# Designing a minibinder for a halobacterial output domain

The target is a halobacterial output domain-containing protein from Halohasta.

Target sequence: MIEDLSPTPADSTGTQTHSFTPSADQSIDVSIIRAVASVSGVDPLSLEPRLYDVVDPDALKRLLNSASSEMRITFLFGVYEVSVTGDGHIFVRDDTTAVQ

Starting minibinder: PPFTILIGELKRKKEKDGKTYTFYLDTYLEQDEEGIKRIRAIIKRVDEEGNELERMEILFLYEDNTKEVYDEIVKLYEKIIENN

Predicted starting complex, target first:
């Protein structure tokens, strides 16, 4: 099987998008926290800012449940741009370039 | 052909700590090259100098539960105003 793997930049751009697959065992807010903490290299319990200070987690859940898997919600979380799709995929990007 | 059309806008000014902030909800209908229609809703908080302090985008299919989705987006917009 051949996969089109995005390489982790070692020295080229300095910006990359990290993707995280859905987990049926945890809520999307926990998944976002763990994803951002993983990219940051910190313990999820130590993550700042807190997710609930950035976005209403209940509103986020209601939006994602209201539409198809093609919904995408994009917001800033500290220095990162976070995108969440309706099927539960999470993308975390260092916002050093631009949010777009 | 692809297009983007502004189909709605809400705007609210709120004073906090002697400064005025403007909160926008701008809603677009978009069609891509394949003819697929989507709604893009953009919530922004902007300061007096025009600097964008916060931004959230919600993109969803036009034929999804658009009224229900839009109602939730408006609730989120109102809550962002209340919390800032």
């Amino acid at each position: 099987m051949i996969e089109d793997l995005s390489p982790t930049p070692a020295d080229s751009t300095g910006t990359q998008t990290h993707s995280f697959t859905p987990s049926a065992d945890q809520s999307i807010d926990v998944s976002i926290i763990r994803a951002v903490a993983s990219v940051s290299g910190v313990d999820p319990l130590s993550l700042e800012p807190r997710l609930y200070d950035v976005v209403d987690p209940d509103a986020l859940k209601r939006l994602l449940n209201s539409a198809s898997s093609e919904m995408r919600i994009t917001f800033l979380f500290g220095v990162y741009e976070v995108s969440v799709t309706g099927d539960g995929h999470i993308f975390v990007r260092d916002d050093t370039t631009a949010v777009q | 052909p692809p297009f983007t059309i502004l189909i709605g806008e809400l705007k609210r000014k709120k004073e906090k700590d002697g400064k005025t902030y403007t909160f926008y909800l701008d809603t677009y209908l978009e069609q891509d090259e394949e003819g697929i229609k989507r709604i893009r809703a953009i919530i922004k908080r902007v300061d007096e100098e025009g600097n964008e302090l916060e931004r959230m985008e919600i993109l969803f299919l036009y034929e999804d539960n658009t009224k229900e989705v839009y109602d939730e987006i408006v609730k989120l917009y109102e809550k962002i105003i209340e919390n800032n």

Every structure and binding effect described here is computed, not measured.

## The binder's fourth strand and its helix

Q: What happens when the binder's methionine 56 changes to asparagine?

A: Predicted affinity falls sharply. Met56, on the fourth strand, rests against the target's Val55, Ile73 and Phe75, and with asparagine there the complex cannot be modelled reliably. A short, polar side chain is probably a poor partner for this greasy patch.

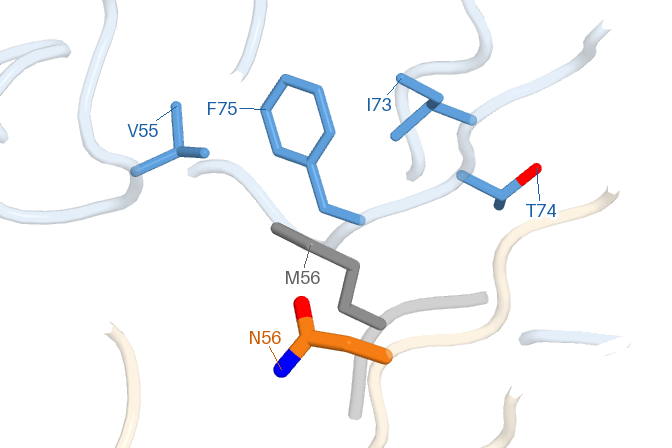
Methionine 56 to asparagine, overlaid on the earlier pose near target Val55, Ile73 and Phe75, with the old side chain gray, the new one orange and target residues blue. In every panel, a dashed line is a polar contact in that particular model; a bond that most other predictions lack is treated as absent in the text.

Q: How does isoleucine 73 to asparagine fare in the binder's helix?

A: It ranks far lower than the starting design. Both side chains only graze the target's Leu63, so the contacts do not explain the drop. Isoleucine may help hold the binder's own fold together.

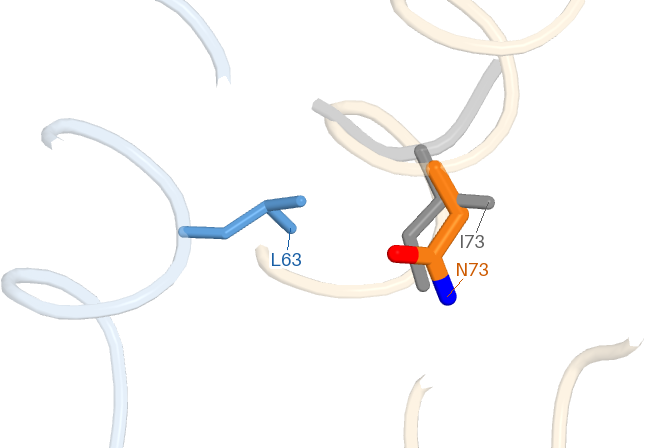
Isoleucine 73 to asparagine, beside target Leu63.

Q: What about glutamate 57 to leucine together with glutamate 72 to lysine?

A: The pair is predicted to be very damaging. The binder's Glu57 makes a backbone hydrogen bond with the target's Thr74, while its Glu72 lies against the target's Arg62 and Leu63, forming a salt bridge with the arginine. No dependable binding geometry emerges afterward. Lysine could repel Arg62, but either change may be responsible.

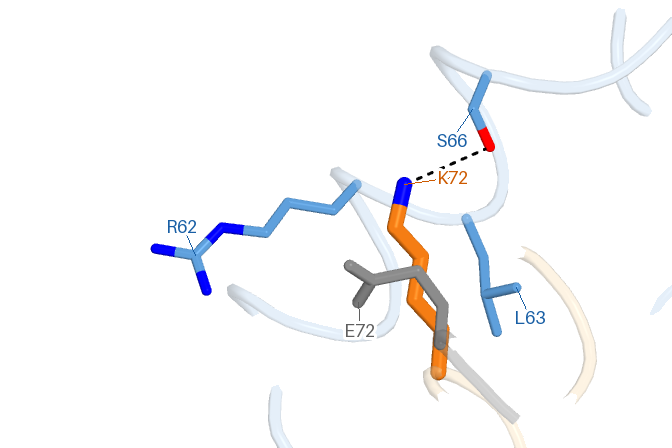
Glutamate 72 to lysine, near target Arg62, Leu63 and Ser66.

Q: How does the binder take leucine 61 to tyrosine plus glutamate 72 to phenylalanine?

A: Predicted affinity decreases steeply, and the binder's placement becomes uncertain. Before the changes, its Leu61 leans on the target's Glu70 and its Glu72 pairs with the target's Arg62. The rings may be awkward to fit, though their separate effects are unknown.

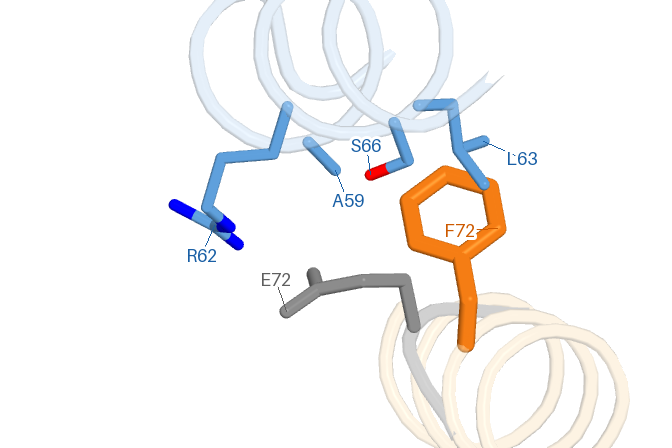
Glutamate 72 to phenylalanine, overlaid on the earlier pose near target Ala59, Arg62, Leu63 and Ser66.

Q: What comes of valine 69 to isoleucine with glutamate 72 to asparagine?

A: Predicted affinity rises, making this the best design so far, and both changes carry forward. The binder's Val69 meets only the target's Ser66, whereas the longer Ile69 also reaches Ala67 and Met71. Its Asn72 stays against the target's Arg62 and Leu63 without the salt bridge, so that charge pair appears dispensable. Extra nonpolar contact could explain the gain, but neither change is tested alone.

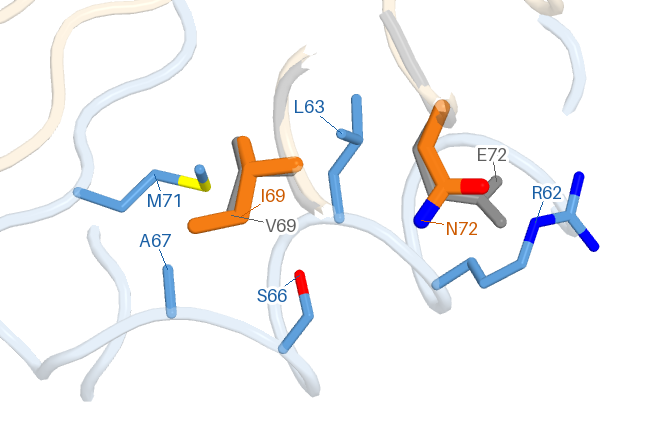
Valine 69 to isoleucine and glutamate 72 to asparagine, with target Arg62, Leu63, Ser66, Ala67 and Met71.

## The strand pairing and its surroundings

Q: What do leucine 59 to valine and leucine 61 to phenylalanine do together?

A: They are predicted to be tolerated, with no clear gain, and are not kept. The binder's Val59 preserves the backbone hydrogen bond to the target's Arg72, and its Phe61 sits against the target's Glu70 as leucine does. Elsewhere, contacts are traded: binder Arg38 loses its salt bridge to target Glu70, binder Ile69 exchanges target Ser66 for Leu63, and binder Leu76 reaches target Asp56.

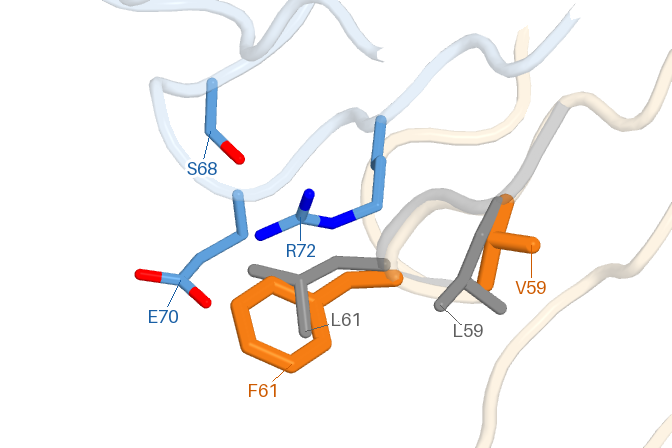
Leucine 59 to valine and leucine 61 to phenylalanine, near target Ser68, Glu70 and Arg72.

Q: On the helix opposite, what follows from leucine 76 to lysine?

A: The change is computed to be strongly unfavorable. The binder's Leu76 covers the target's Ala59, and lysine leaves no trustworthy model of the complex. Burying a charge against this small nonpolar residue is probably costly.

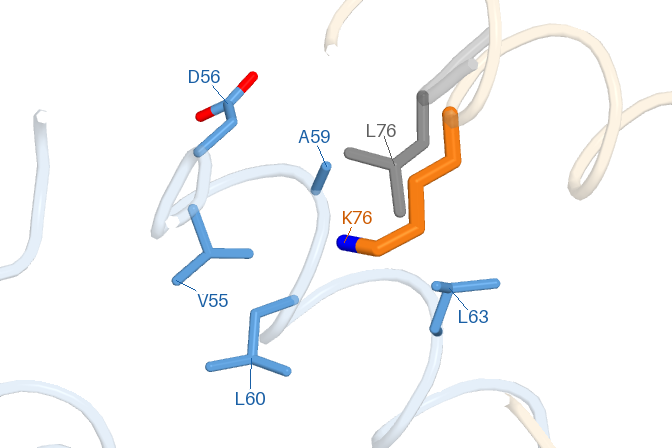
Leucine 76 to lysine, overlaid on the earlier pose near target Asp56, Ala59 and Leu63.

Q: In the binder's loop after the fourth strand, how does glutamate 63 to tryptophan do?

A: This design ranks well below the best design so far. Glu63 just brushes the target's Ser68, and tryptophan finds no consistent contact with the target. So small a loss hardly explains the result; the large ring may disturb the loop.

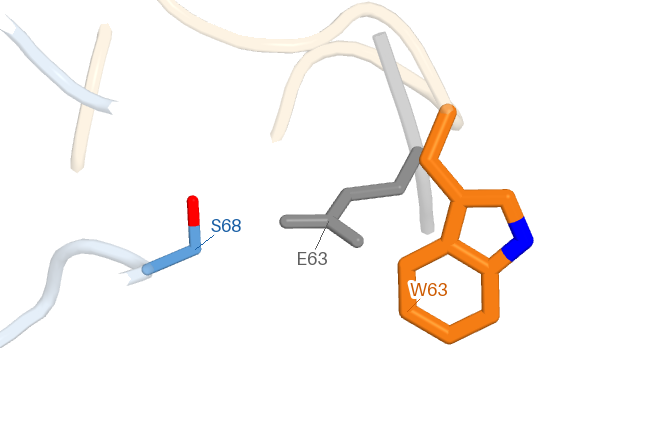
Glutamate 63 to tryptophan, near target Ser68.

Q: What is the effect of isoleucine 58 to tryptophan along with lysine 79 to asparagine?

A: Predicted affinity drops a long way, and the binding mode becomes unclear. The binder's Ile58 nestles against the target's Met71 and Ile73, and its Lys79 forms a salt bridge with the target's Asp56. Tryptophan may crowd the first site, and asparagine removes the charge at the second. Either could matter.

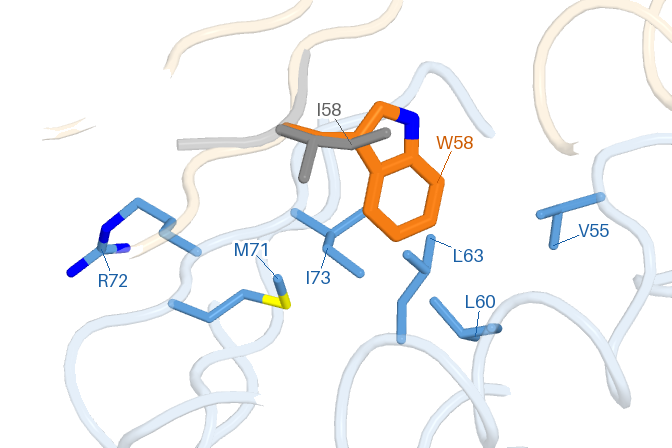
Isoleucine 58 to tryptophan, overlaid on the earlier pose near target Leu63, Met71 and Ile73.

Q: What does leucine 59 to valine do by itself?

A: Predicted affinity is about level, and the binder keeps its leucine. Both residues hydrogen-bond to the target's Arg72 through the backbone. That is probably why the swap matters little, especially as valine sits comfortably in strands.

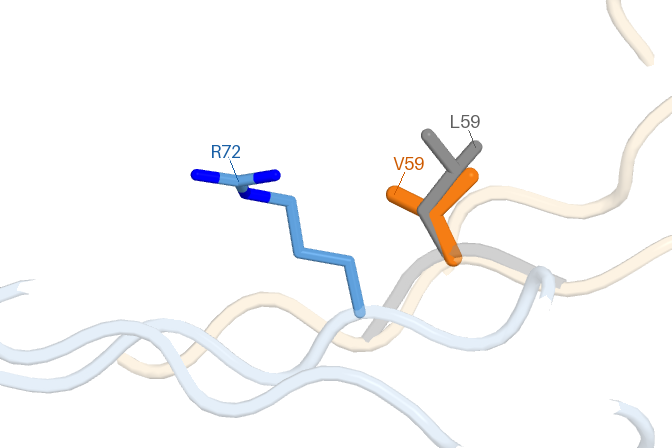
Leucine 59 to valine, beside target Arg72.

Q: Next door, what about phenylalanine 60 to isoleucine?

A: A large decrease in predicted affinity follows. The binder's Ile60 still touches the target's Met71, as Phe60 does, but the binder shifts and its Ile58 loses contact with that methionine. The broad ring seems to seat the strand in a way that a smaller, branched side chain cannot.

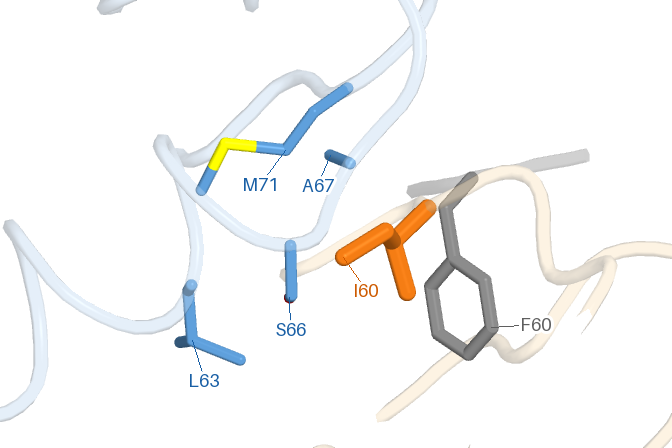
Phenylalanine 60 to isoleucine, near target Leu63, Ser66, Ala67 and Met71.

## The loop, the helix and the first strand

Q: How does asparagine 65 to phenylalanine play out in the binder's loop?

A: Predicted affinity increases, and Phe65 joins the best design so far. Asn65 hydrogen-bonds to the backbone of the target's Ser66, whereas phenylalanine makes no lasting target contact. Other binder residues gain contacts: Asp64 with target Ala67, Ile69 with target Leu63, and Asn72 with target Ala59. Meanwhile, binder Met56 loses target Ile73. The benefit is probably indirect, through how the loop and helix settle.

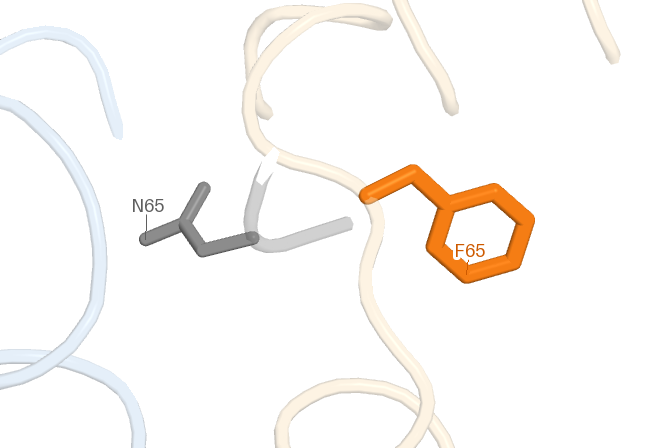
Asparagine 65 to phenylalanine, with the old binder overlaid on the new pose and no target residue close enough to draw.

Q: What if isoleucine 69 returns to valine while asparagine 83 changes to serine?

A: The design ranks about the same and is not adopted. The binder's Val69 keeps the target's Leu63 but gives up Ser66 and Ala67. Its Ser83 only skims the target's Asp53, losing the hydrogen bond Asn83 makes to that residue's backbone. New contacts may compensate, as binder Lys75 reaches target Ala59 and binder Lys79 bonds to the backbone of target Tyr52. The result also cautions against crediting Ile69 alone for the earlier gain.

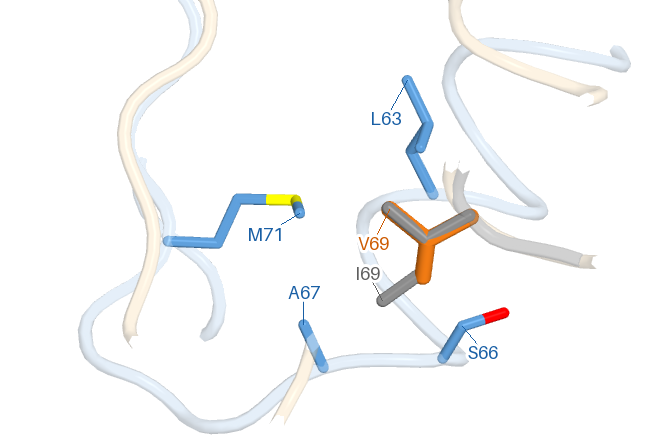
Isoleucine 69 to valine, near target Leu63, Ser66, Ala67 and Met71.

Q: On the binder's first strand, what does isoleucine 5 to tyrosine do?

A: It is computed to be neutral, and Ile5 stays. Neither side chain engages the target consistently, which fits a position away from the interface.

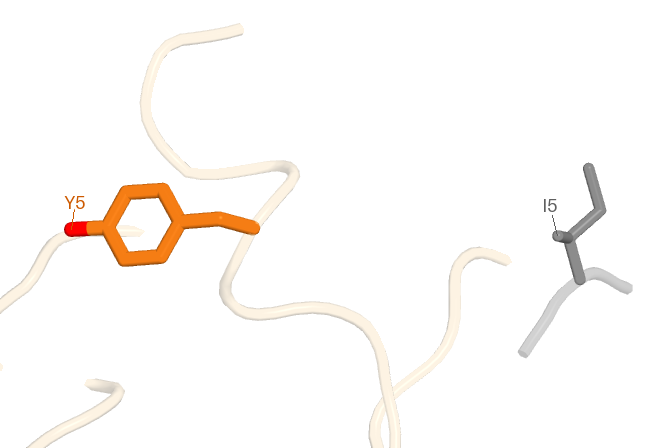
Isoleucine 5 to tyrosine, with the old binder overlaid on the new pose and no target residue close enough to draw.

## Across the strand, loop and helix

Q: How do glutamate 54 to serine and methionine 56 to glutamine fare?

A: Predicted affinity falls. The binder's Ser54 loses the faint contact Glu54 has with the target's Leu76. Its Gln56 keeps the target's Phe75 and hydrogen-bonds to the backbone of Val54, but no longer covers Val55 as methionine does. Together with the asparagine result, this suggests that position 56 prefers a nonpolar side chain, though the serine may contribute.

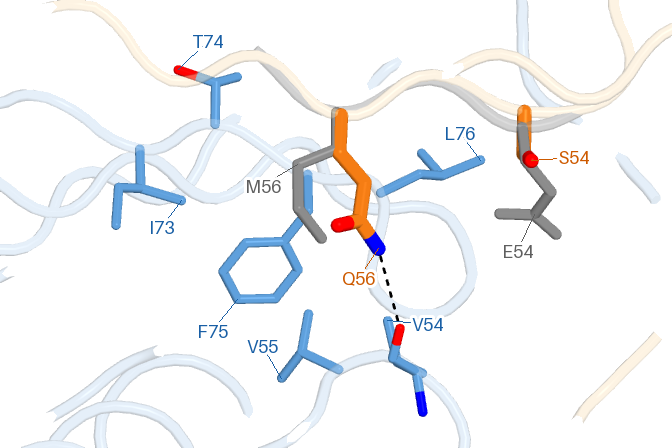
Methionine 56 to glutamine and glutamate 54 to serine, near target Val54, Val55, Phe75 and Leu76.

Q: What happens with aspartate 64 to leucine in the loop?

A: It is predicted to be highly damaging. The binder's Asp64 lies against the target's Ala67 and hydrogen-bonds to both the backbone and side chain of Ser68. Leucine is similar in size, but its side chain cannot hydrogen-bond and it only grazes Ser68. Binder Ile69 and Asn72 also lose target Ser66 and Ala59, respectively. Despite gains elsewhere, the loop appears to have lost a polar anchor.

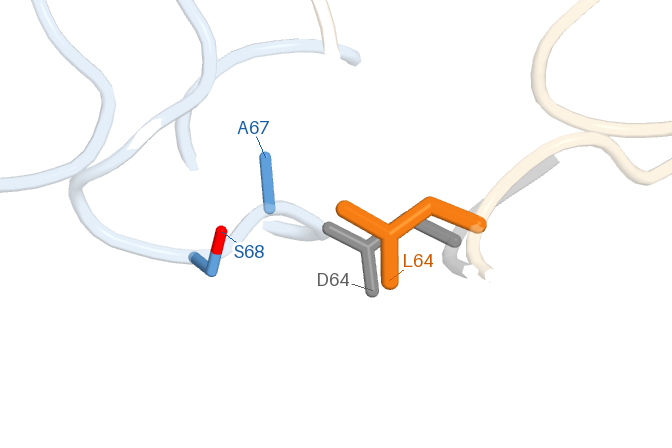
Aspartate 64 to leucine, beside target Ala67 and Ser68.

Q: Back on the fourth strand, what about isoleucine 58 to methionine?

A: This change is computed to be very unfavorable. The binder's Met58 retains the target's Ile73 but loses Met71. The salt bridge from binder Arg38 to target Glu70 also goes, as do binder Asp64's contacts with target Ala67 and the Ser68 backbone. Methionine is nonpolar too, so isoleucine's compact, branched shape is probably what counts.

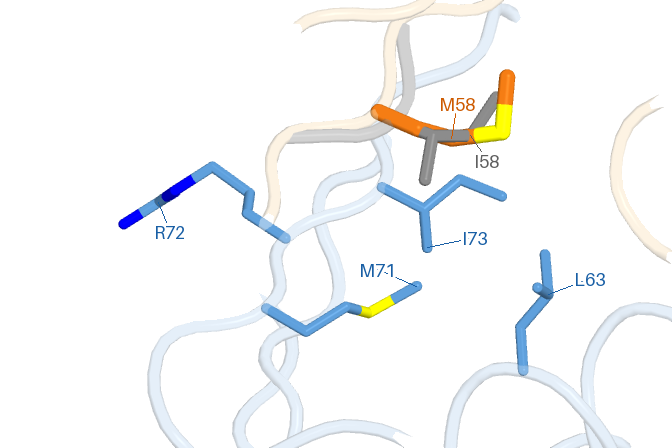
Isoleucine 58 to methionine, near target Leu63, Met71 and Ile73.

Q: How does the helix respond to leucine 76 to histidine?

A: Predicted affinity decreases greatly, and the binder cannot be placed with confidence. Its Leu76 now fits against the target's Asp56, Ala59 and Leu63. Like lysine, histidine brings polar atoms and a different shape to a spot that seems to suit a plain hydrocarbon.

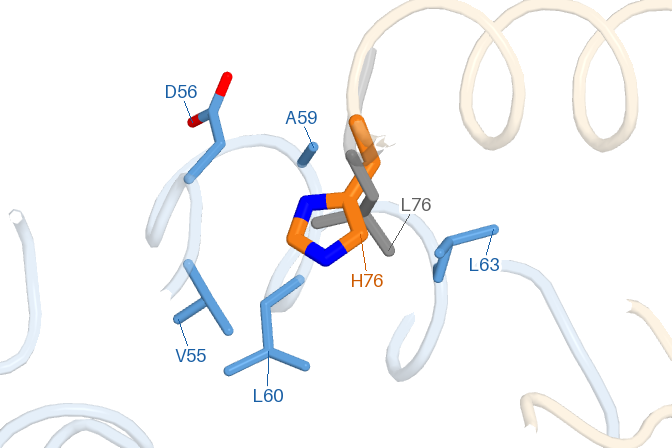
Leucine 76 to histidine, overlaid on the earlier pose near target Asp56, Ala59 and Leu63.

## What this target wants from a binder

The best design overall carries asparagine 65 to phenylalanine, valine 69 to isoleucine and glutamate 72 to asparagine. It ranks far higher than the start, with a confidently predicted interface.

Final minibinder: PPFTILIGELKRKKEKDGKTYTFYLDTYLEQDEEGIKRIRAIIKRVDEEGNELERMEILFLYEDFTKEIYDNIVKLYEKIIENN

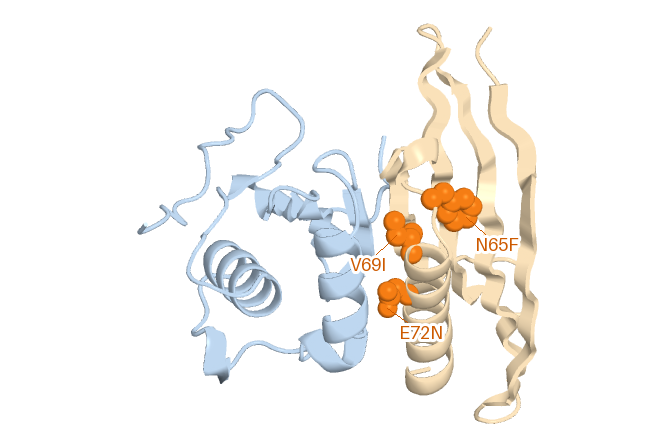
The final complex, with the target pale blue, the binder pale orange and the side chains that differ from the start as orange spheres.

The predictions favor a binder strand whose backbone, at positions 57 and 59, pairs with the target's Thr74 and Arg72. The alternating side chains should be nonpolar and well fitted: Met56 against the target's Val55 and Phe75, Ile58 against its Met71 and Ile73, and Phe60 against its Met71. Binder positions 59 and 61 are more forgiving, accepting valine and phenylalanine.

On the binder's helix, the models favor Leu76 over the target's Ala59 and Leu63, Ile73 beside it, and isoleucine or valine at 69. Neutral Asn72 serves without a salt bridge. In the binder's loop, they favor Asp64 for hydrogen bonding to the target's Ser68, and Phe65 for an apparently indirect benefit.

The predictions argue against polar replacements at binder positions 56, 73 and 76, reshaping 58 or 60, tryptophan at 63 and leucine at 64.